User: What surface does this 66-residue minibinder cover on its target, a bacterial polymerase beta nucleotidyltransferase domain-containing protein?

Target: MQIRERDLKILQAIFSRFASVRRVLLFGSRATGTARRASDIDLAVVAPEMSPSEWTELAEQVEESSIIYRIDLVRLDTLPEGTLKEYILREGIPIYQAGES

Starting binder: SRSEEYARYFHYNQTILKLYRFLRDRLEAIPPGGPGDPETRRRREAIASLERDIAIYEGILAAMAQ

In silico complex, binder last:
Amino acid sequence: MQIRERDLKILQAIFSRFASVRRVLLFGSRATGTARRASDIDLAVVAPEMSPSEWTELAEQVEESSIIYRIDLVRLDTLPEGTLKEYILREGIPIYQAGES
Amino acid sequence: SRSEEYARYFHYNQTILKLYRFLRDRLEAIPPGGPGDPETRRRREAIASLERDIAIYEGILAAMAQ
């Protein structure tokens, strides 16, 4: 997977502040190794119990981080069943799991 | 604020639409197999499903832009 070690640690630290985040998957070009230099970081967040205000706070902390790449956050548990969700589950690489540290 | 929350939802829906379009385009780039190939049939069904989702999100964004 094509993500800087420092950026990975920043993201994991942010996610660990939210007890409602169960799992985060990296998907897209950085997961498949086809990323170009300026490619977005695509993240799927599994947080079925997260409130809307918690989601807003998570998104704000990610946006305010020192990571220079654009980060797309997708909430996997609210995505309808279908091809995109199946793709993320099949090709996504776990980068965070609650209760692991 | 309400306007910041609205802008956030608009941006989130744009992100989802972008991802549906990227996946649809990726599947369309795969050459079809021979007649009756089950992988080609499954891929066409997936593309059709993605196009329905694209239309839904295009509609949502158009309504939000009013």

Expert: It covers a hydrophobic patch formed by the target's Phe27, Val74, Leu79, Leu84 and Tyr87, bordered by acidic residues such as Asp40 and Asp72. The binder's first helix lies across this patch, while its second meets target Thr83. Every structure and binding effect here is computed by a model that predicts and scores interfaces, not measured. Each design builds on the baseline, the best sequence so far.

User: What does Tyr9Ala do in the first helix?

Expert: It is predicted to be helpful and enters the baseline. Neither tyrosine nor alanine keeps a steady contact with the target, and binder Lys18 ends up near the similarly charged target Arg70. The contacts do not explain the gain.

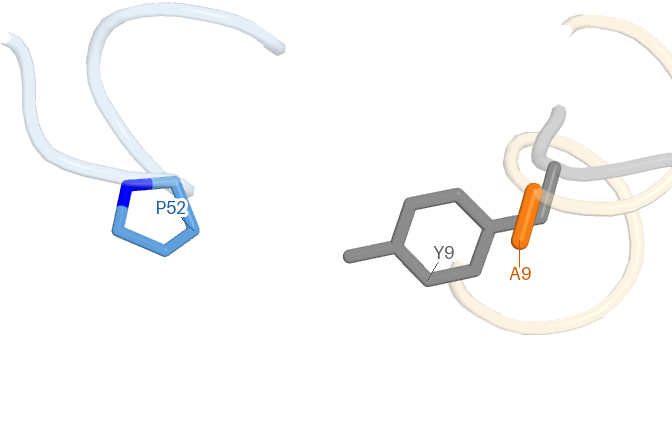
Tyr9Ala is shown with target Pro52, with the old side chain gray, the new one orange and the target residue blue. Each close-up shows one of several predicted models, with close polar atoms joined by dashes; the text follows the consensus of the predictions, so the two can differ.

User: How about Leu50His in the second helix?

Expert: This design underperforms badly in silico, so leucine stays. Both side chains rest against target Thr83, and histidine adds a hydrogen bond to it, but binder Leu23 loses its own contact with that threonine. The polar ring may disturb nonpolar packing that is worth more than the new bond.

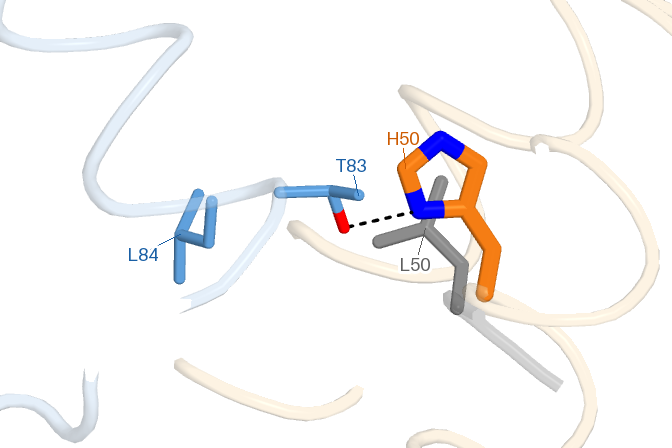
Leu50His is shown with target Thr83 and Leu84.

User: And Gly34Asp, in the binder's loop?

Expert: It is predicted to be harmless but no help, and is not kept. Neither residue has a lasting contact with the target, so the added charge presumably has little to act on.

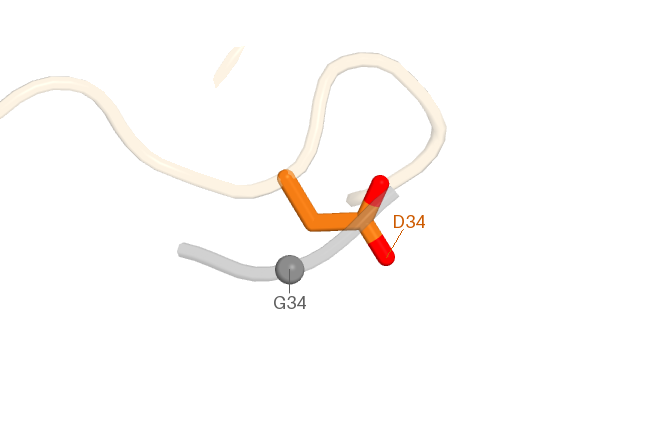
Gly34Asp is shown with no target residue close enough to draw.

User: What happens with Leu23Ile in the first helix?

Expert: The design is far inferior by the score and is dropped. Leucine touches target Thr83, Leu84 and Tyr87, whereas isoleucine reaches only the latter two. Binder Arg26 also loses its hydrogen bond to target Tyr87 and its salt bridge to target Glu91. Isoleucine is the same size as leucine but branches nearer the backbone, which suggests that shape matters here.

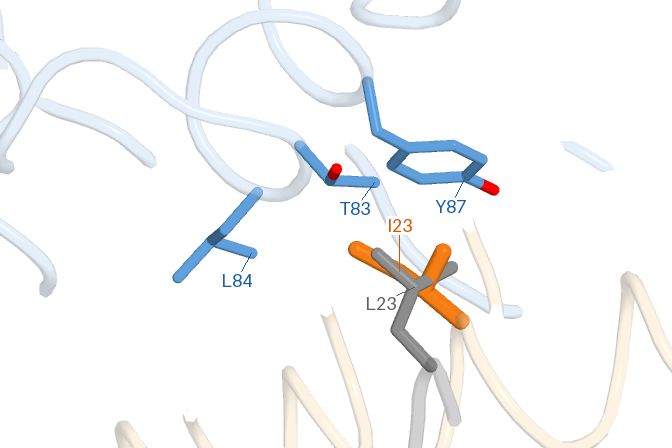
Leu23Ile is shown with target Thr83, Leu84 and Tyr87.

User: What about Thr15Tyr and Leu19Arg together, midway along that helix?

Expert: This is expected to be a much weaker binder, so neither change is kept. In the baseline, binder Thr15 lies against target Asp72, and binder Leu19 against target Phe27 and Leu84. The variant cannot be placed reliably, leaving its contacts unknown. Burying a charge among hydrophobic residues is plausibly costly, but this pair cannot separate that from the tyrosine's effect.

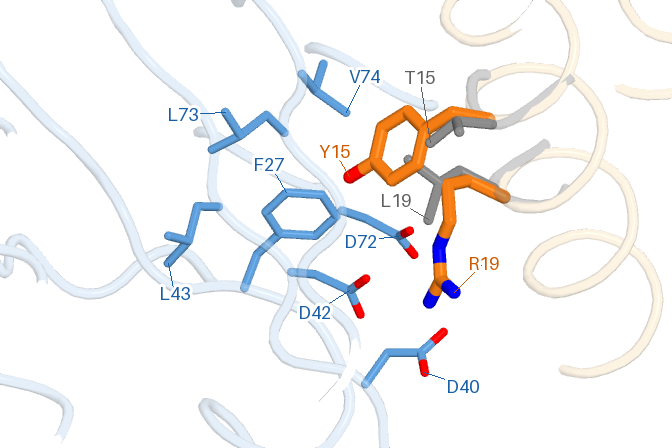
Thr15Tyr and Leu19Arg are laid onto the earlier pose, with target residues including Phe27, Asp42, Asp72 and Val74.

User: How does Tyr12Leu fare?

Expert: It is predicted to be very harmful, and tyrosine remains. From the first helix, the tyrosine leans on target Val74 and hydrogen-bonds to the backbone of target Arg75. The position of the leucine variant on the target is uncertain. Leucine has neither ring nor hydroxyl, so it may remove an anchor.

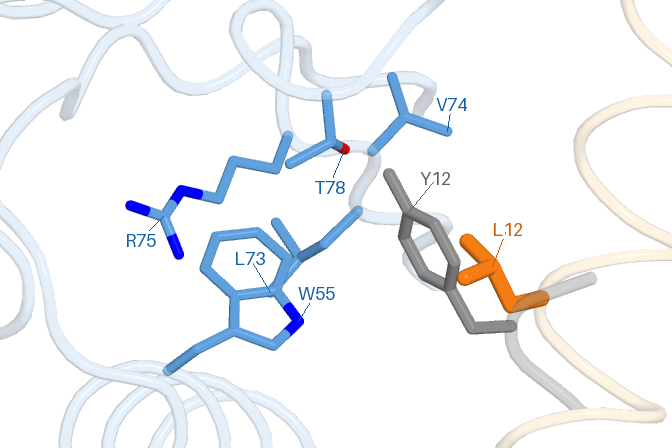
Tyr12Leu is shown with target Trp55, Leu73, Val74, Arg75 and Thr78.

User: And Arg26Tyr with Leu50Ile, one in each helix?

Expert: The pair underperforms in silico and is set aside. Tyrosine trades arginine's polar bonds with target Tyr87 and Glu91 for packing against target Thr32 and Tyr87, while isoleucine still meets target Thr83. Among other shifts, binder Arg8 stops packing against target Thr56. The loss cannot be assigned to either change alone.

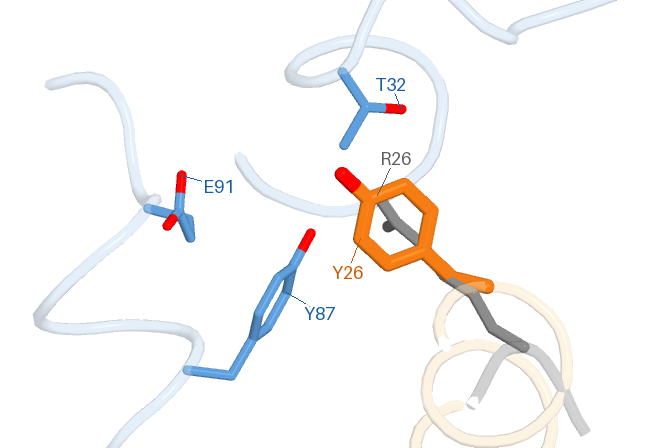
Arg26Tyr is shown with target Thr32, Tyr87 and Glu91.

User: What does Leu19Ala do?

Expert: It outperforms the baseline in silico and is carried forward. Though smaller, alanine still touches target Phe27 and Leu84. Binder Phe22 now meets target Gly28, and binder Lys18 gains packing with target Asp40 and a salt bridge to target Asp42, although binder Arg26 loses its polar bonds. A shorter side chain may let the helix settle more comfortably onto the patch.

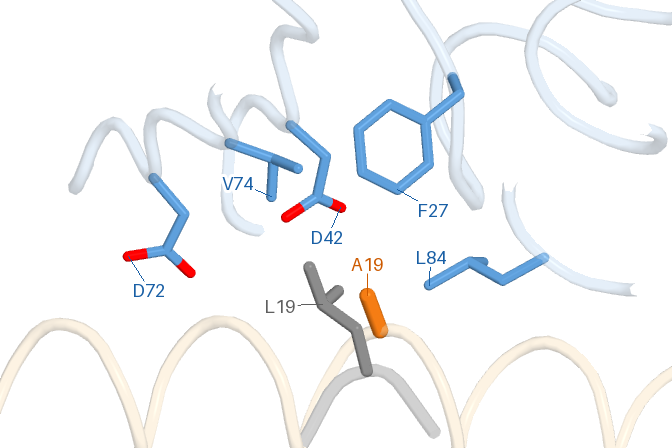
Leu19Ala is shown with target Phe27, Asp42, Asp72, Val74 and Leu84.

User: What about Phe22Trp with Arg26Phe, a turn apart on the first helix?

Expert: The result is superior by the score and becomes the baseline. Binder Phe22 touches target Gly28, Ser29 and Tyr87; the larger tryptophan gives up Ser29 but adds target Phe27 and Thr32. Binder Phe26 rests on target Thr32 and Tyr87, as the arginine does in the preceding baseline.

Elsewhere, binder Ser49 gains a hydrogen bond to target Thr83, and binder Lys18 loses its two recent contacts. Broader aromatic coverage could explain the gain, though neither change is tested alone.

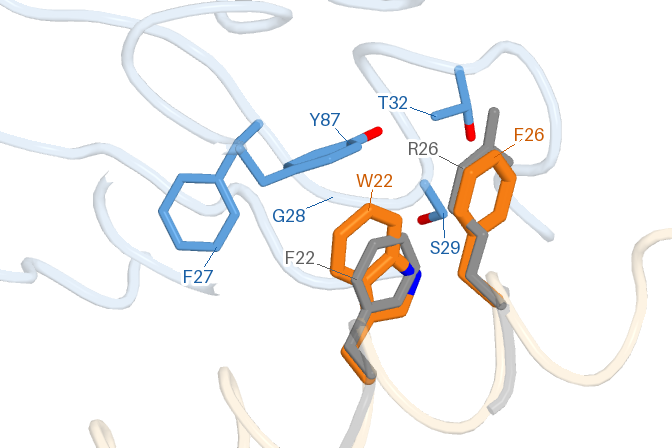
Phe22Trp and Arg26Phe are shown with target Phe27, Gly28, Ser29, Thr32 and Tyr87.

User: How does Ala46Glu in the second helix compare?

Expert: It is about level by the score, so alanine stays. Alanine only grazes target Thr83, while glutamate packs against it. However, binder Ser49 loses its hydrogen bond, and binder Arg42 comes near the positive target Arg90. These effects may cancel.

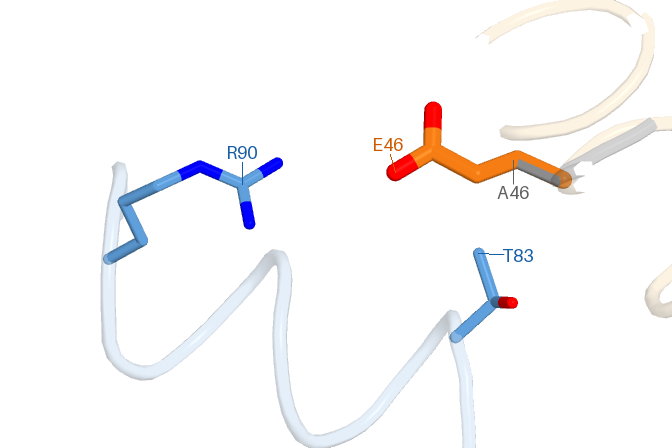
Ala46Glu is shown with target Thr83 and Arg90.

User: And Phe26Leu?

Expert: The change is predicted to be harmless, with no gain to carry forward. Leucine keeps the contact with target Tyr87 but not Thr32, and the hydrogen bond from binder Ser49 disappears. An aromatic ring therefore seems optional at position 26.

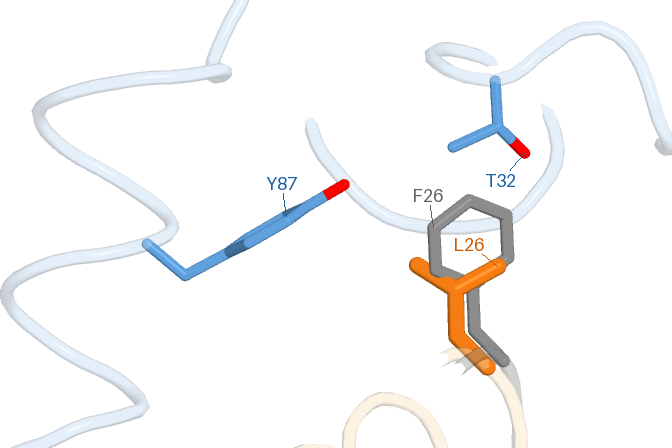
Phe26Leu is shown with target Thr32 and Tyr87.

User: What happens with Tyr57Val in the second helix?

Expert: Binding is expected to be about as strong, and the baseline stands. Tyrosine just brushes target Pro80, and valine makes no steady contact. Binder Ala19 also loses touch with target Leu84, at no evident cost.

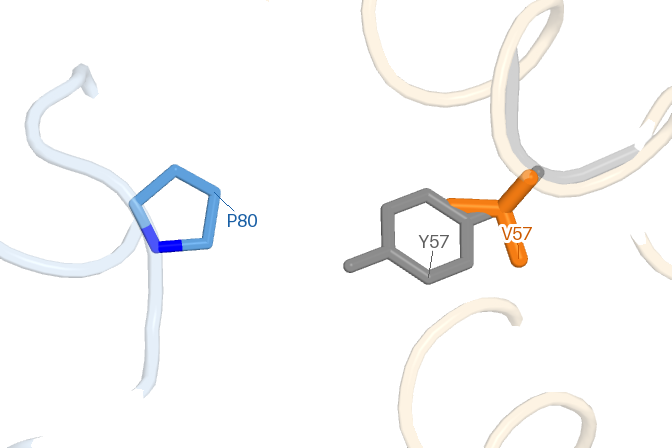
Tyr57Val is shown with target Pro80.

User: And Tyr57Phe at the same position?

Expert: It performs much like the baseline in silico and is not adopted. Phenylalanine keeps the ring without the hydroxyl and has no lasting target contact. Together with valine, this suggests that position 57 contributes little to the interface.

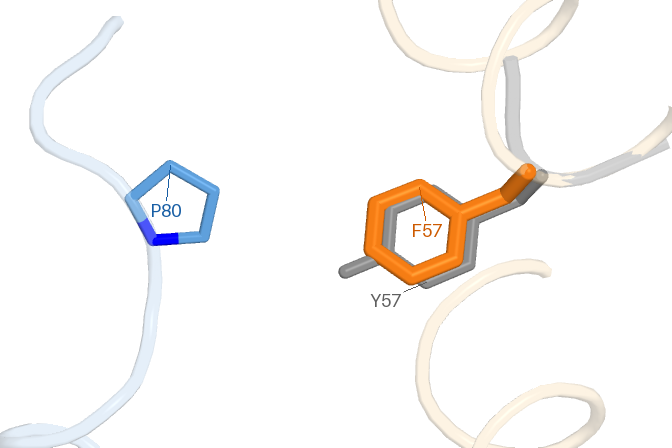
Tyr57Phe is shown with target Pro80.

User: What does Thr15Tyr do by itself?

Expert: It is predicted to be harmful, so threonine stays. Both residues lie against target Asp72, and binder Tyr12 even regains packing with target Val74, so the contacts do not account for the loss. The bulky ring may simply fit less well against this target strand.

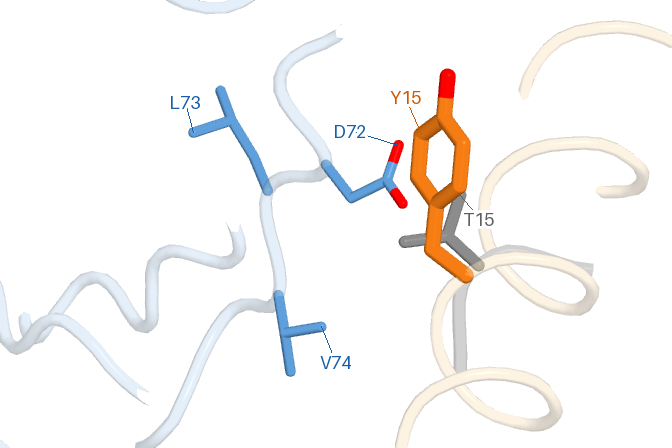
Thr15Tyr is shown with target Asp72, Leu73 and Val74.

User: How about Ala19Val?

Expert: By the score it roughly ties with alanine, which is retained. Valine touches the same target Phe27 and Leu84, while binder Trp22 loses its contact with Phe27. Given the earlier comparison with leucine, this site seems to suit short nonpolar side chains.

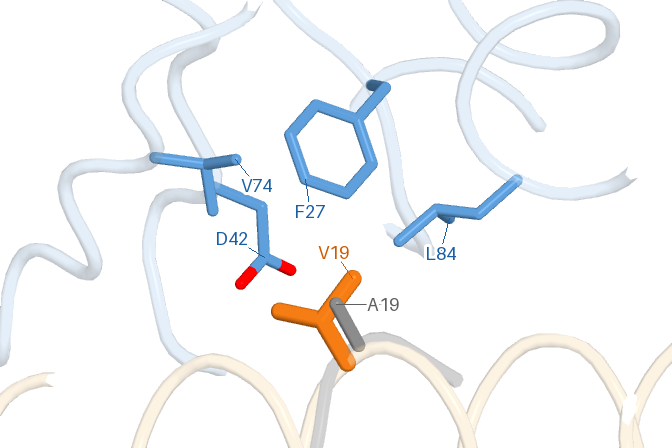
Ala19Val is shown with target Phe27, Asp42, Val74 and Leu84.

User: And Ser49Glu in the second helix?

Expert: This is expected to be neither a stronger nor a weaker binder, so serine remains. Serine already hydrogen-bonds to target Thr83; glutamate does too, adding packing and a bond to that residue's backbone. The cost of restraining and partly desolvating a long, charged side chain may offset the extra contacts.

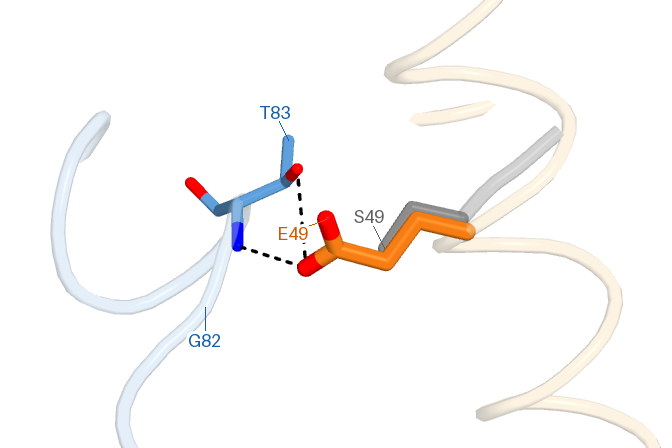
Ser49Glu is shown with target Gly82 and Thr83.

User: Which design is best overall?

Expert: The one carrying Tyr9Ala, Leu19Ala, Phe22Trp and Arg26Phe. It is far superior to the start by the score, and its interface is predicted with confidence.

Final binder: SRSEEYARAFHYNQTILKAYRWLRDFLEAIPPGGPGDPETRRRREAIASLERDIAIYEGILAAMAQ

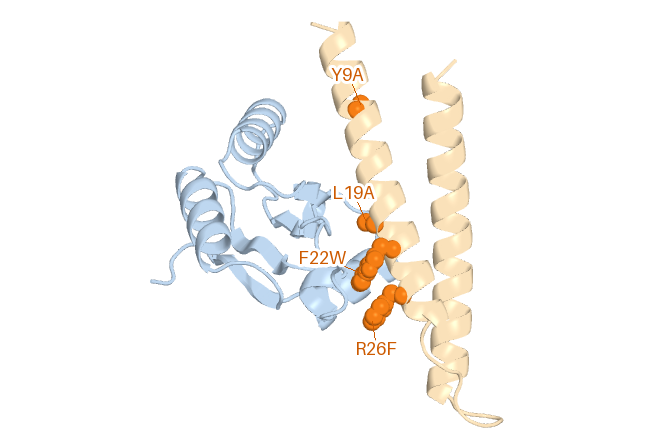
The final complex is shown with the target pale blue, the binder pale orange and the side chains that differ from the start as orange spheres.

User: What does this target want from a binder?

Expert: The predictions favor a first helix with side chains sized to the hydrophobic patch. That means alanine or valine at binder position 19, facing target Phe27 and Leu84, and leucine at 23, spanning target Thr83, Leu84 and Tyr87. They also favor tryptophan at 22 together with phenylalanine or leucine at 26, around target Tyr87. Earlier in the helix, they prefer alanine at 9, tyrosine at 12 by the backbone of target Arg75, and threonine at 15. On the second helix, leucine at 50 suits target Thr83.

Binder Arg8, Ile16 and Tyr20 add packing, and binder Lys18 forms salt bridges with target Asp40 and Asp72, though no alternatives are tested at these positions.

The predictions argue against leucine at binder position 12, tyrosine at 15, isoleucine at 23, histidine at 50 and, less certainly, arginine at 19. Extra contacts from glutamate at 46 or 49 bring no predicted benefit.